# Shaping a nanobody against a Perkinsus marinus protein

The target is a putative membrane-associated progesterone receptor from Perkinsus marinus, or possibly one domain of it.

Target sequence: MTIPTKAGWTAAELSAYDGSNDTPILIGVKGKVYNVWTRPDFYGPGGGYHVFAGRDASRLLAKGILDEADDNGEELNKHELEQLDDWAQMFESKYPYVGTLAE

Starting nanobody: QVQLVESGGGLVQAGGSLRLSCAASGATFSSLSMTWFRQAPGKEREFVAAVYKIGGRTTYLPSVKGRFTISRDNAKNTVYLQMSSLKPEDTAVYYCGGTSRSLVFLESAIQYWGQGTQVTVSS

Co-folded model of the target and the binder:
């Protein structure tokens, strides 16, 4: 299934694209949205990184956590921002860009 | 360079416990985030747990969270994986990994690997 490039993906719109029922898998990273359809073993239902699917994953990636319950809500520090930049570069290099996150 | 040697694997009954150790030698251990990955027969190597170089934070694969505990002892240059409530699906070769990079969940981001230690959980 093809996903058109779109400006302003909302959280509600993204939540439909978590790989459940064979949907595409979209992940928001640092203001951009990527289609990770090539790695359902990572990001699809049952995958170890499924927590990122269908959402803005920036905070989880920056903090290096795989469980939302571990996010204490603190602002990202300098180290965490650098980690997010590393993740953003990896996503940009490996996965099709499909638009931007809504503010 | 860094050399990593795992130990502590073995055969254990379901519900049992094992403690894996990974001794590091060579470069500065405290400058690395330390990880455990595992690989079951016919499957890709998968992330299990990490303890980060900064702050000692830990993170876990959801299926092992609450059962496995990663820890590090910088004085002994050693990282541990305490495994409890073991299940047959935990059967795998467990690999210790180390990296100065931030992408600890990715096998390709790991700079140093141990040789692995076998864990077999019988029903």
């Amino acid at each position: 299934m093809t996903i058109p490039t779109k400006a302003g993906w909302t959280a509600a719109e993204l939540s439909a694209y978590d790989g459940s029922n064979d949907t595409p898998i979209l992940i928001g990273v640092k203001g951009k949205v990527y289609n990770v359809w090539t790695r359902p073993d990572f990001y699809g239902p049952g995958g170890g990184y499924h927590v990122f699917a269908g959402r803005d994953a920036s905070r989880l990636l920056a903090k290096g956590i795989l469980d939302e319950a571990d996010d204490n809500g603190e602002e990202l520090n300098k180290h965490e921002l650098e980690q997010l930049d590393d993740w953003a570069q990896m996503f940009e290099s490996k996965y099709p860009y499909v638009g931007t996150l809504a503010e | 360079q860094v050399q990593l040697v795992e130990s502590g694997g073995g055969l254990v009954q379901a519900g049992g416990s094992l403690r894996l150790s990974c001794a590091a030698s060579g470069a500065t251990f405290s400058s690395l985030s330390m990880t455990w990955f595992r690989q079951a027969p016919g499957k890709e190597r998968e992330f299990v747990a990490a303890v980060y170089k900064i702050g000692g934070r830990t993170t876990y694969l959801p299926s092992v969270k609450g059962r496995f505990t990663i820890s590090r002892d910088n004085a002994k240059n050693t990282v541990y994986l305490q495994m409890s409530s073991l299940k047959p699906e935990d059967t795998a070769v467990y690999y210790c990994g180390g990296t100065s990079r931030s992408l600890v969940f990715l096998e390709s981001a790991i700079q140093y690997w141990g040789q692995g230690t076998q864990v077999t959980v019988s029903s």

The site on the target combines hydrophobic helix residues (F42, F52, W87, M90), polar helix residues (including H79, E82, Q83, D86 and K94) and loop residues such as Y49, G64 and L66.

All structures and outcomes here are computed, with no binding experiments behind them. Numbering is sequential along each chain and follows no antibody scheme. Each mutant is a nanobody made from the incumbent, the best design so far.

## 1. F105L + E107P

In the binder's CDR3, F105 lies against target Y49, G64, L66 and W87, while E107 has no steady partner. How would affinity compare with F105L + E107P?

It is predicted to be higher, and this mutant becomes the incumbent. L105 keeps a backbone hydrogen bond to target Y49 and all the packing except with G64, while P107 grazes target F42. Leucine may fit better, or proline may stiffen the loop; their effects cannot be separated.

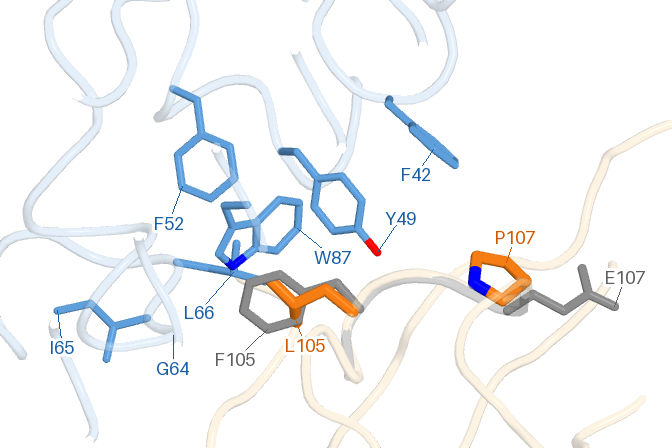
F105L + E107P near target F42, Y49, L66 and W87, with old side chains gray, new ones orange and target residues blue. These views use one predicted model apiece and draw its polar contacts as dashes; the text follows the consensus of the predictions, so the two can differ.

## 2. Y52T + S102D

Binder Y52, in CDR2, brushes target G64 and Q83, and S102, in CDR3, hydrogen-bonds to target D86. Would Y52T + S102D be an upgrade?

No, it is a large predicted downgrade. Neither new residue holds a contact, although binder R101 gains a salt bridge to target D86. Repulsion between the new aspartate and that acid may contribute.

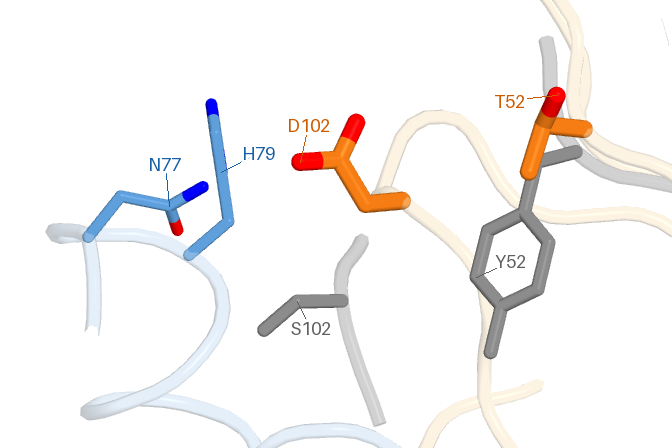
Y52T + S102D near target N77 and H79, with the old binder laid onto the new pose.

## 3. Y52L + L105T + L106H

Binder Y52 skims the target, L105 rests on target Y49, L66 and W87, and neighboring L106 covers target W87 and M90. How does binding shift, if at all, with Y52L + L105T + L106H?

Predicted binding shifts far downward, and no reliable pose emerges. Putting two polar side chains on a hydrophobic surface is a plausible cause.

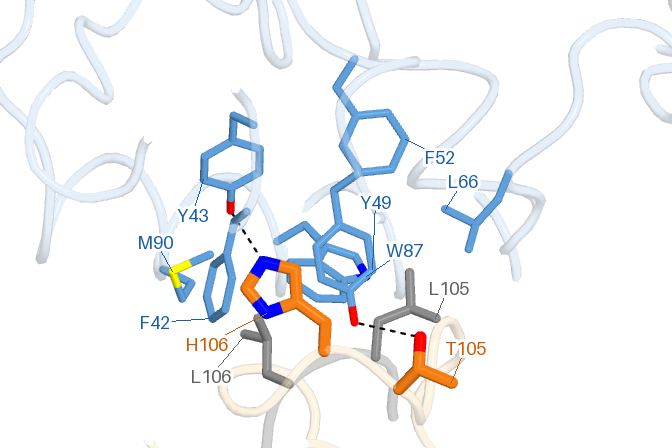
L105T + L106H near target Y49, L66, W87 and M90.

## 4. R57Y + L105N + L106F

Binder R57, in CDR2, hydrogen-bonds to the backbone of target K63, while L105 and L106 share target W87. Imagine R57Y + L105N + L106F: how would its affinity compare?

Computed affinity is much lower, and the binder cannot be placed with confidence. Asparagine probably suits the nonpolar patch poorly, but any of the three mutations could contribute.

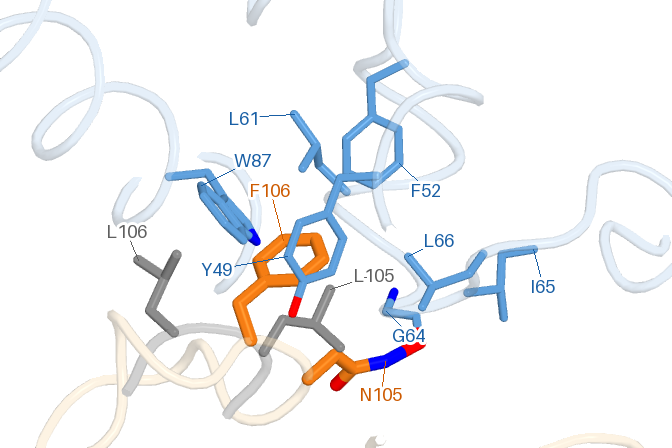
L105N + L106F near target Y49, F52, L66 and W87.

## 5. Y52S + L105Y

Binder Y52 lightly meets target G64 and Q83, and L105 sits among target Y49, L66 and W87. Would swapping in Y52S + L105Y improve binding?

No, the prediction is a steep downgrade, with no dependable pose. Tyrosine at 105 may bury an unpaired hydroxyl, though losing the ring at 52 could also matter.

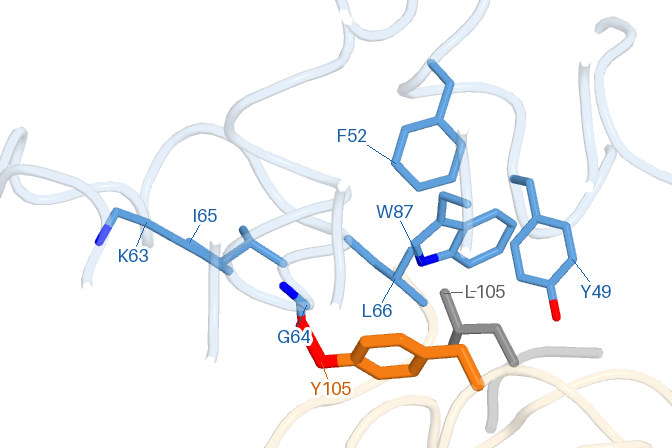
L105Y near target Y49, F52, L66 and W87.

## 6. L106F

Binder L106 leans on target W87 and M90. Does binding move with L106F alone?

It is predicted to fall sharply. F106 keeps both partners and adds target F42 and Y49, so the contacts alone do not explain the loss. Perhaps a rigid ring fits this space less comfortably than leucine.

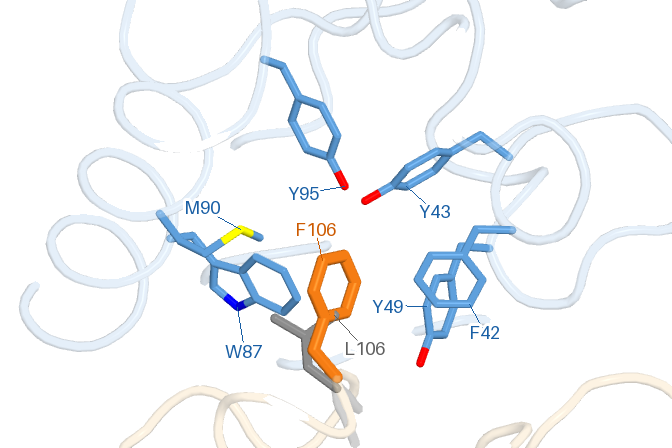
L106F near target F42, Y49, W87 and M90.

## 7. R57K + S102F + L105Y

Binder R57 and S102 hydrogen-bond to target K63 and D86, respectively, and L105 occupies the patch around target Y49. Where would R57K + S102F + L105Y leave affinity?

Modelled affinity lands far below the incumbent's. With no trustworthy pose the cause is unclear, although this mutant shares the possibly awkward L105Y with mutant 5.

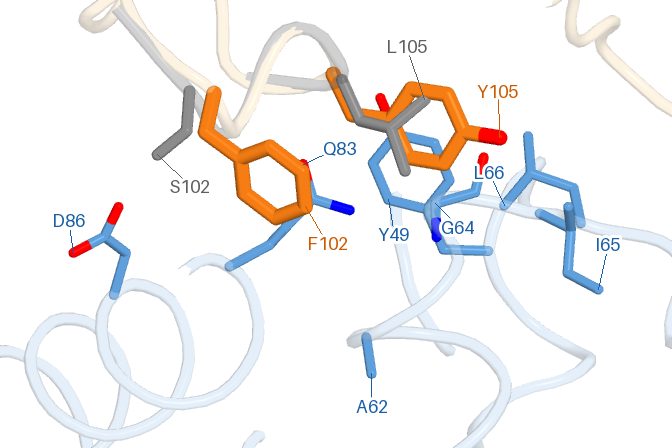
S102F + L105Y near target Y49, L66, Q83 and D86, with the mutant laid onto the earlier design's pose.

## 8. Y52N + R57D + P107W

Binder R57 bonds to the backbone of target K63, while Y52 grazes target G64 and Q83 and P107 grazes target F42. Is Y52N + R57D + P107W an upgrade?

No, it is computed to be much worse, and its placement is uncertain. One possible reason is that aspartate cannot replace arginine as a hydrogen-bond donor.

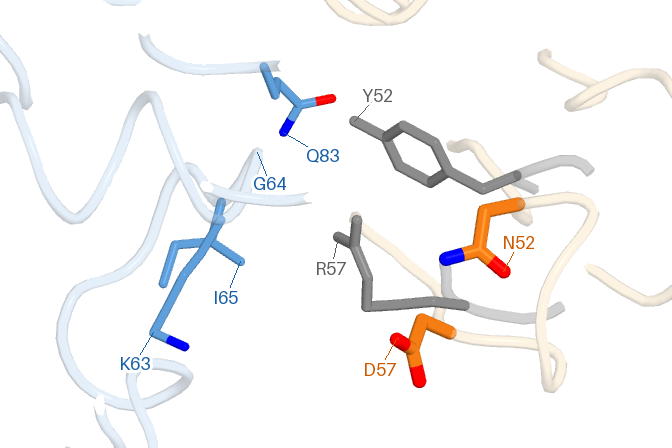
Y52N + R57D near target K63, G64 and Q83.

## 9. Y52I + L106I

Binder Y52 just reaches target G64 and Q83, and L106 presses on target W87 and M90. How does binding respond to Y52I + L106I?

Predicted binding drops steeply, leaving no convincing pose. Isoleucine is hydrophobic but branches close to the backbone, which may be the wrong shape at either position.

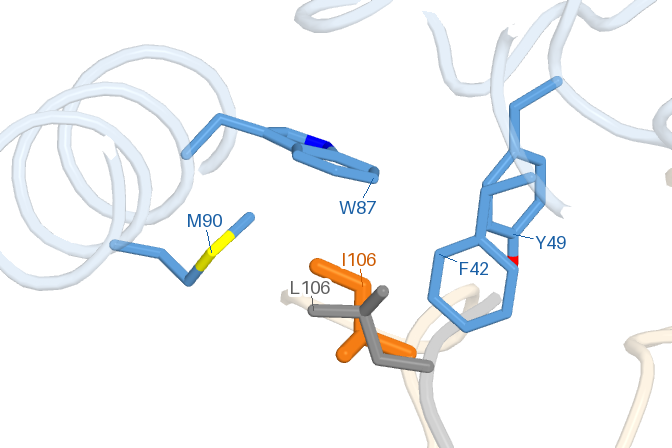
L106I near target F42, Y49, W87 and M90.

## 10. S102R + L106F + P107F

Binder S102 bonds to target D86, L106 covers target W87 and M90, and P107 skims target F42. How would affinity compare with S102R + L106F + P107F?

It is predicted to be far lower. R102 forms salt bridges with target E82 and D86, F106 adds target Y49, and F107 still only skims target F42. L106F, costly by itself, may outweigh any benefit from the new charge pairs.

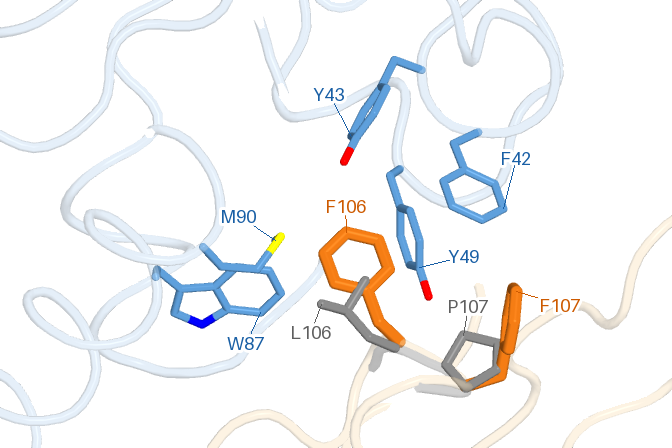
L106F + P107F near target F42, Y49, W87 and M90.

## 11. L106Y

Binder L106 offers an aliphatic surface to target W87 and M90. Would L106Y be a step up?

No, it is a large step down in the prediction. Y106 retains both contacts and reaches target K94. Together with L106F, this suggests that aromatic rings fit poorly here.

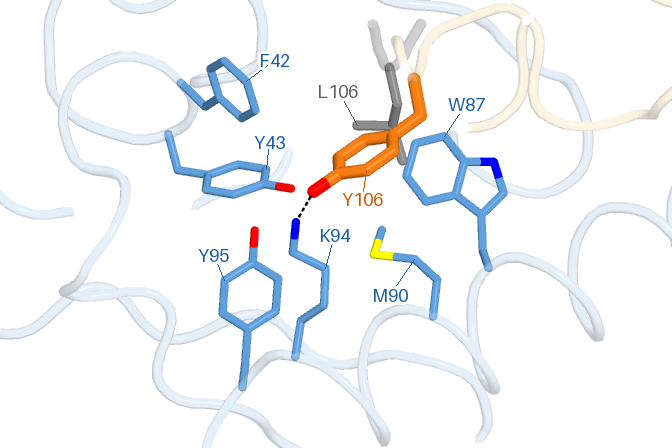
L106Y near target W87, M90 and K94.

## 12. Y52D

Binder Y52 makes only glancing contact with target G64 and Q83. Does Y52D shift binding?

Modelled binding shifts downward. D52 finds no steady partner, and binder L103 loses its packing against target M90. The tyrosine may help seat the binder, or the added negative charge may be unwelcome.

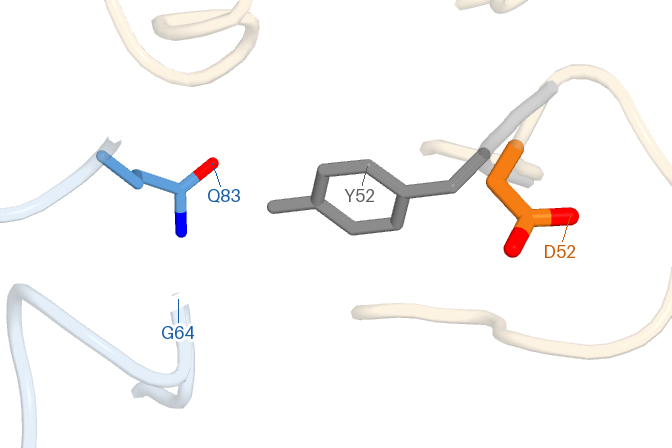
Y52D near target G64 and Q83.

## 13. S102W

Binder S102 hydrogen-bonds to target D86. How would a mutant carrying only S102W compare?

Its predicted affinity is much higher, and it becomes the incumbent. W102 gives up the old bond, spreads over target H79, E82 and Q83, and hydrogen-bonds to E82. Binder Y52 now engages target G64 and Q83 more closely, and L105 reaches target F52. Tryptophan probably suits this polar helix because it offers both a broad face and an NH donor.

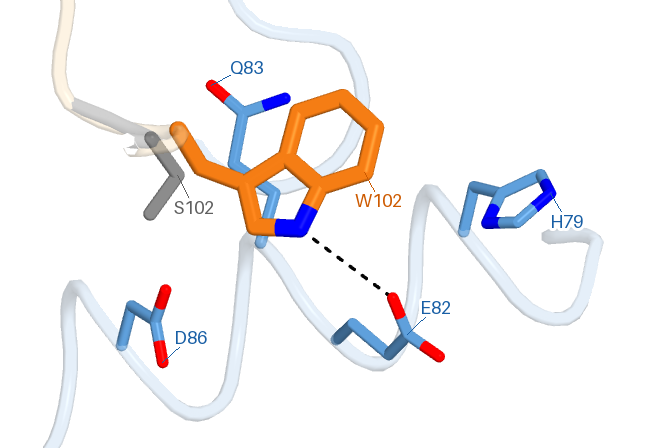
S102W near target H79, E82, Q83 and D86.

## 14. Y52I + L106M

Binder Y52 now hydrogen-bonds to target Q83 and the G64 backbone, while L106 contacts target F42, W87 and M90. Would Y52I + L106M be an upgrade?

No, a major downgrade is predicted. M106 adds target Y49, but I52 holds no contact, and binder W102, L103 and L105 each lose some packing. Removing the tyrosine's hydrogen bonds may loosen the wider interface.

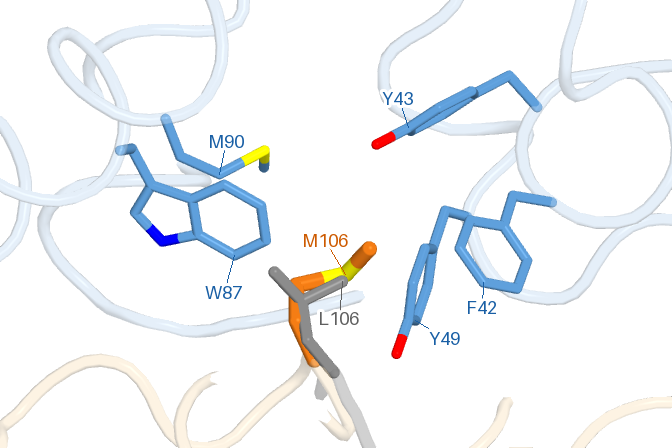
L106M near target F42, Y49, W87 and M90.

## 15. S33N + R101S + S108E

Binder S33, in CDR1, and R101 and S108, in CDR3, have no steady target contacts. How does binding shift, if at all, with S33N + R101S + S108E?

Computed binding shifts upward, making this the incumbent. E108 forms a salt bridge with target K94, while N33 and S101 remain unengaged. Binder R57 gains a hydrogen bond to target Q83 and T59 settles against target G64 and L66, while Y52 loses its hydrogen bonds. The salt bridge is a plausible source of the gain, but no mutant isolates it.

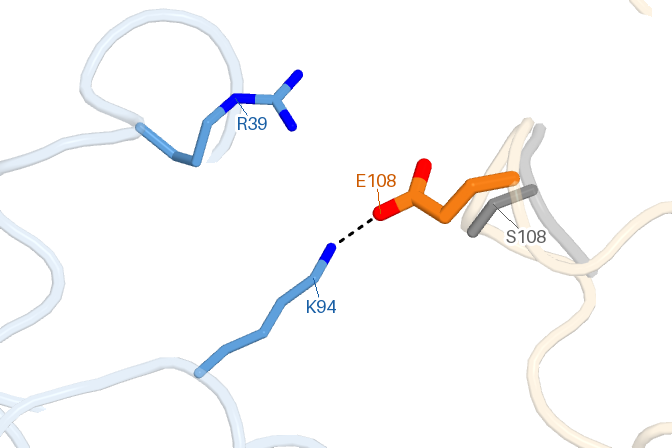
S108E near target R39 and K94.

## 16. Y52T + R57Y + E108W

Binder Y52 again only brushes the target, R57 bonds to target K63 and Q83, and E108 pairs with target K94. How would affinity compare with Y52T + R57Y + E108W?

It is expected to be much lower. T52 grazes target Q83, Y57 turns to target N77, H79 and E80, and W108 lies on target F42 and K94. These contacts apparently fail to repay the lost hydrogen bonds and salt bridge.

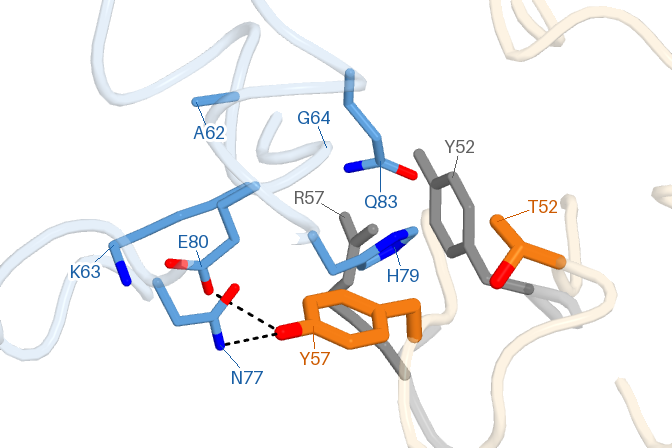
Y52T + R57Y near target K63, N77, H79, E80 and Q83.

## 17. L106M

Binder L106 nestles against target F42, W87 and M90. Would L106M alone be an upgrade?

No, the prediction is more of a wash, and the incumbent stays. M106 keeps those contacts and adds target Y49. Its flexible chain probably adapts where rings cannot. This points to Y52I as the likelier problem in mutant 14, although the background differs.

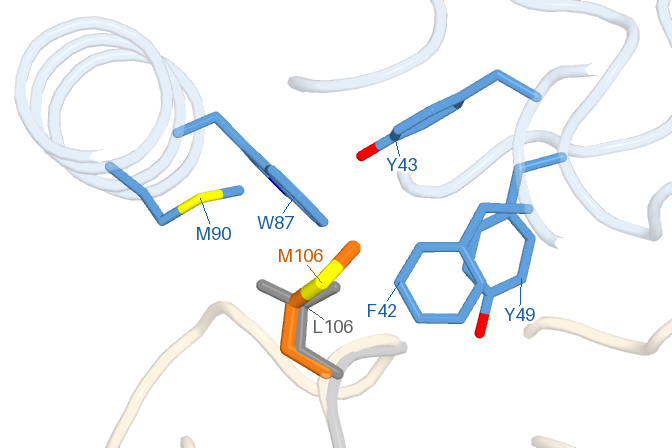
L106M near target F42, Y49, W87 and M90.

## 18. R57Y

Binder R57 hydrogen-bonds to target Q83 and the K63 backbone. What happens to binding with R57Y alone?

It shifts far downward in the prediction. Y57 trades both bonds for one to target N77. Arginine's reach and multiple donors seem better suited to bridging this part of the site.

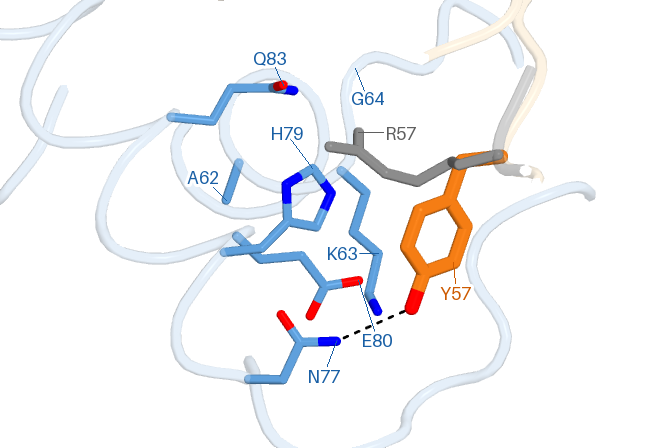
R57Y near target K63, N77 and Q83.

## What this target wants

The best design is mutant 15, which carries S33N + R101S + S102W + F105L + E107P + S108E. It is predicted to bind far better than the starting nanobody, with a confidently modelled interface.

Final sequence: QVQLVESGGGLVQAGGSLRLSCAASGATFSSLNMTWFRQAPGKEREFVAAVYKIGGRTTYLPSVKGRFTISRDNAKNTVYLQMSSLKPEDTAVYYCGGTSSWLVLLPEAIQYWGQGTQVTVSS

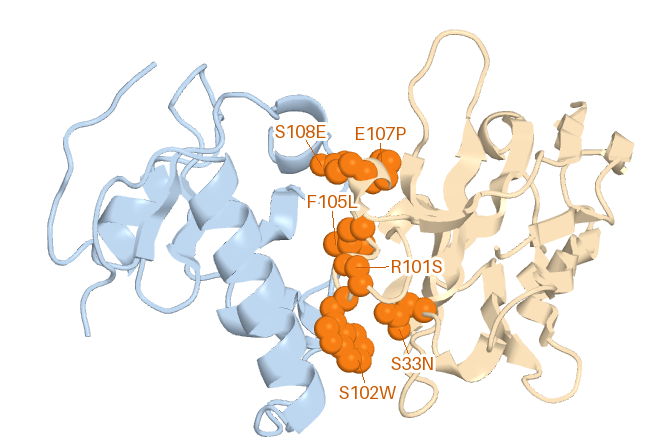
The final complex, with the target pale blue, the binder pale orange and side chains that differ from the start as orange spheres.

The predictions favor a hydrophobic CDR3 core in which binder L103, L105 and L106 gather around target W87 and cover nearby F42, Y49, F52, L66 and M90. Binder position 106 accepts leucine or methionine. The clearest single gain comes from tryptophan at binder position 102, against target H79, E82 and Q83.

Around that core, they favor polar anchors: binder R57 bonding to target K63 and Q83, and probably E108 pairing with target K94. Binder T59 holds the backbone of target G64, and framework K65 pairs with target D67 and D70, though neither is varied. Binder Y52 is best kept despite its light contact, since every mutant replacing it fares worse.

On the binder, the predictions argue against phenylalanine or tyrosine at 106, tyrosine at 57 and aspartate at 52. Polar residues or tyrosine at 105 and aspartate at 102 also look unfavorable, but appear only alongside other mutations. Touching more of this target does not by itself improve predicted binding; the side chain's shape and chemistry need to suit the spot.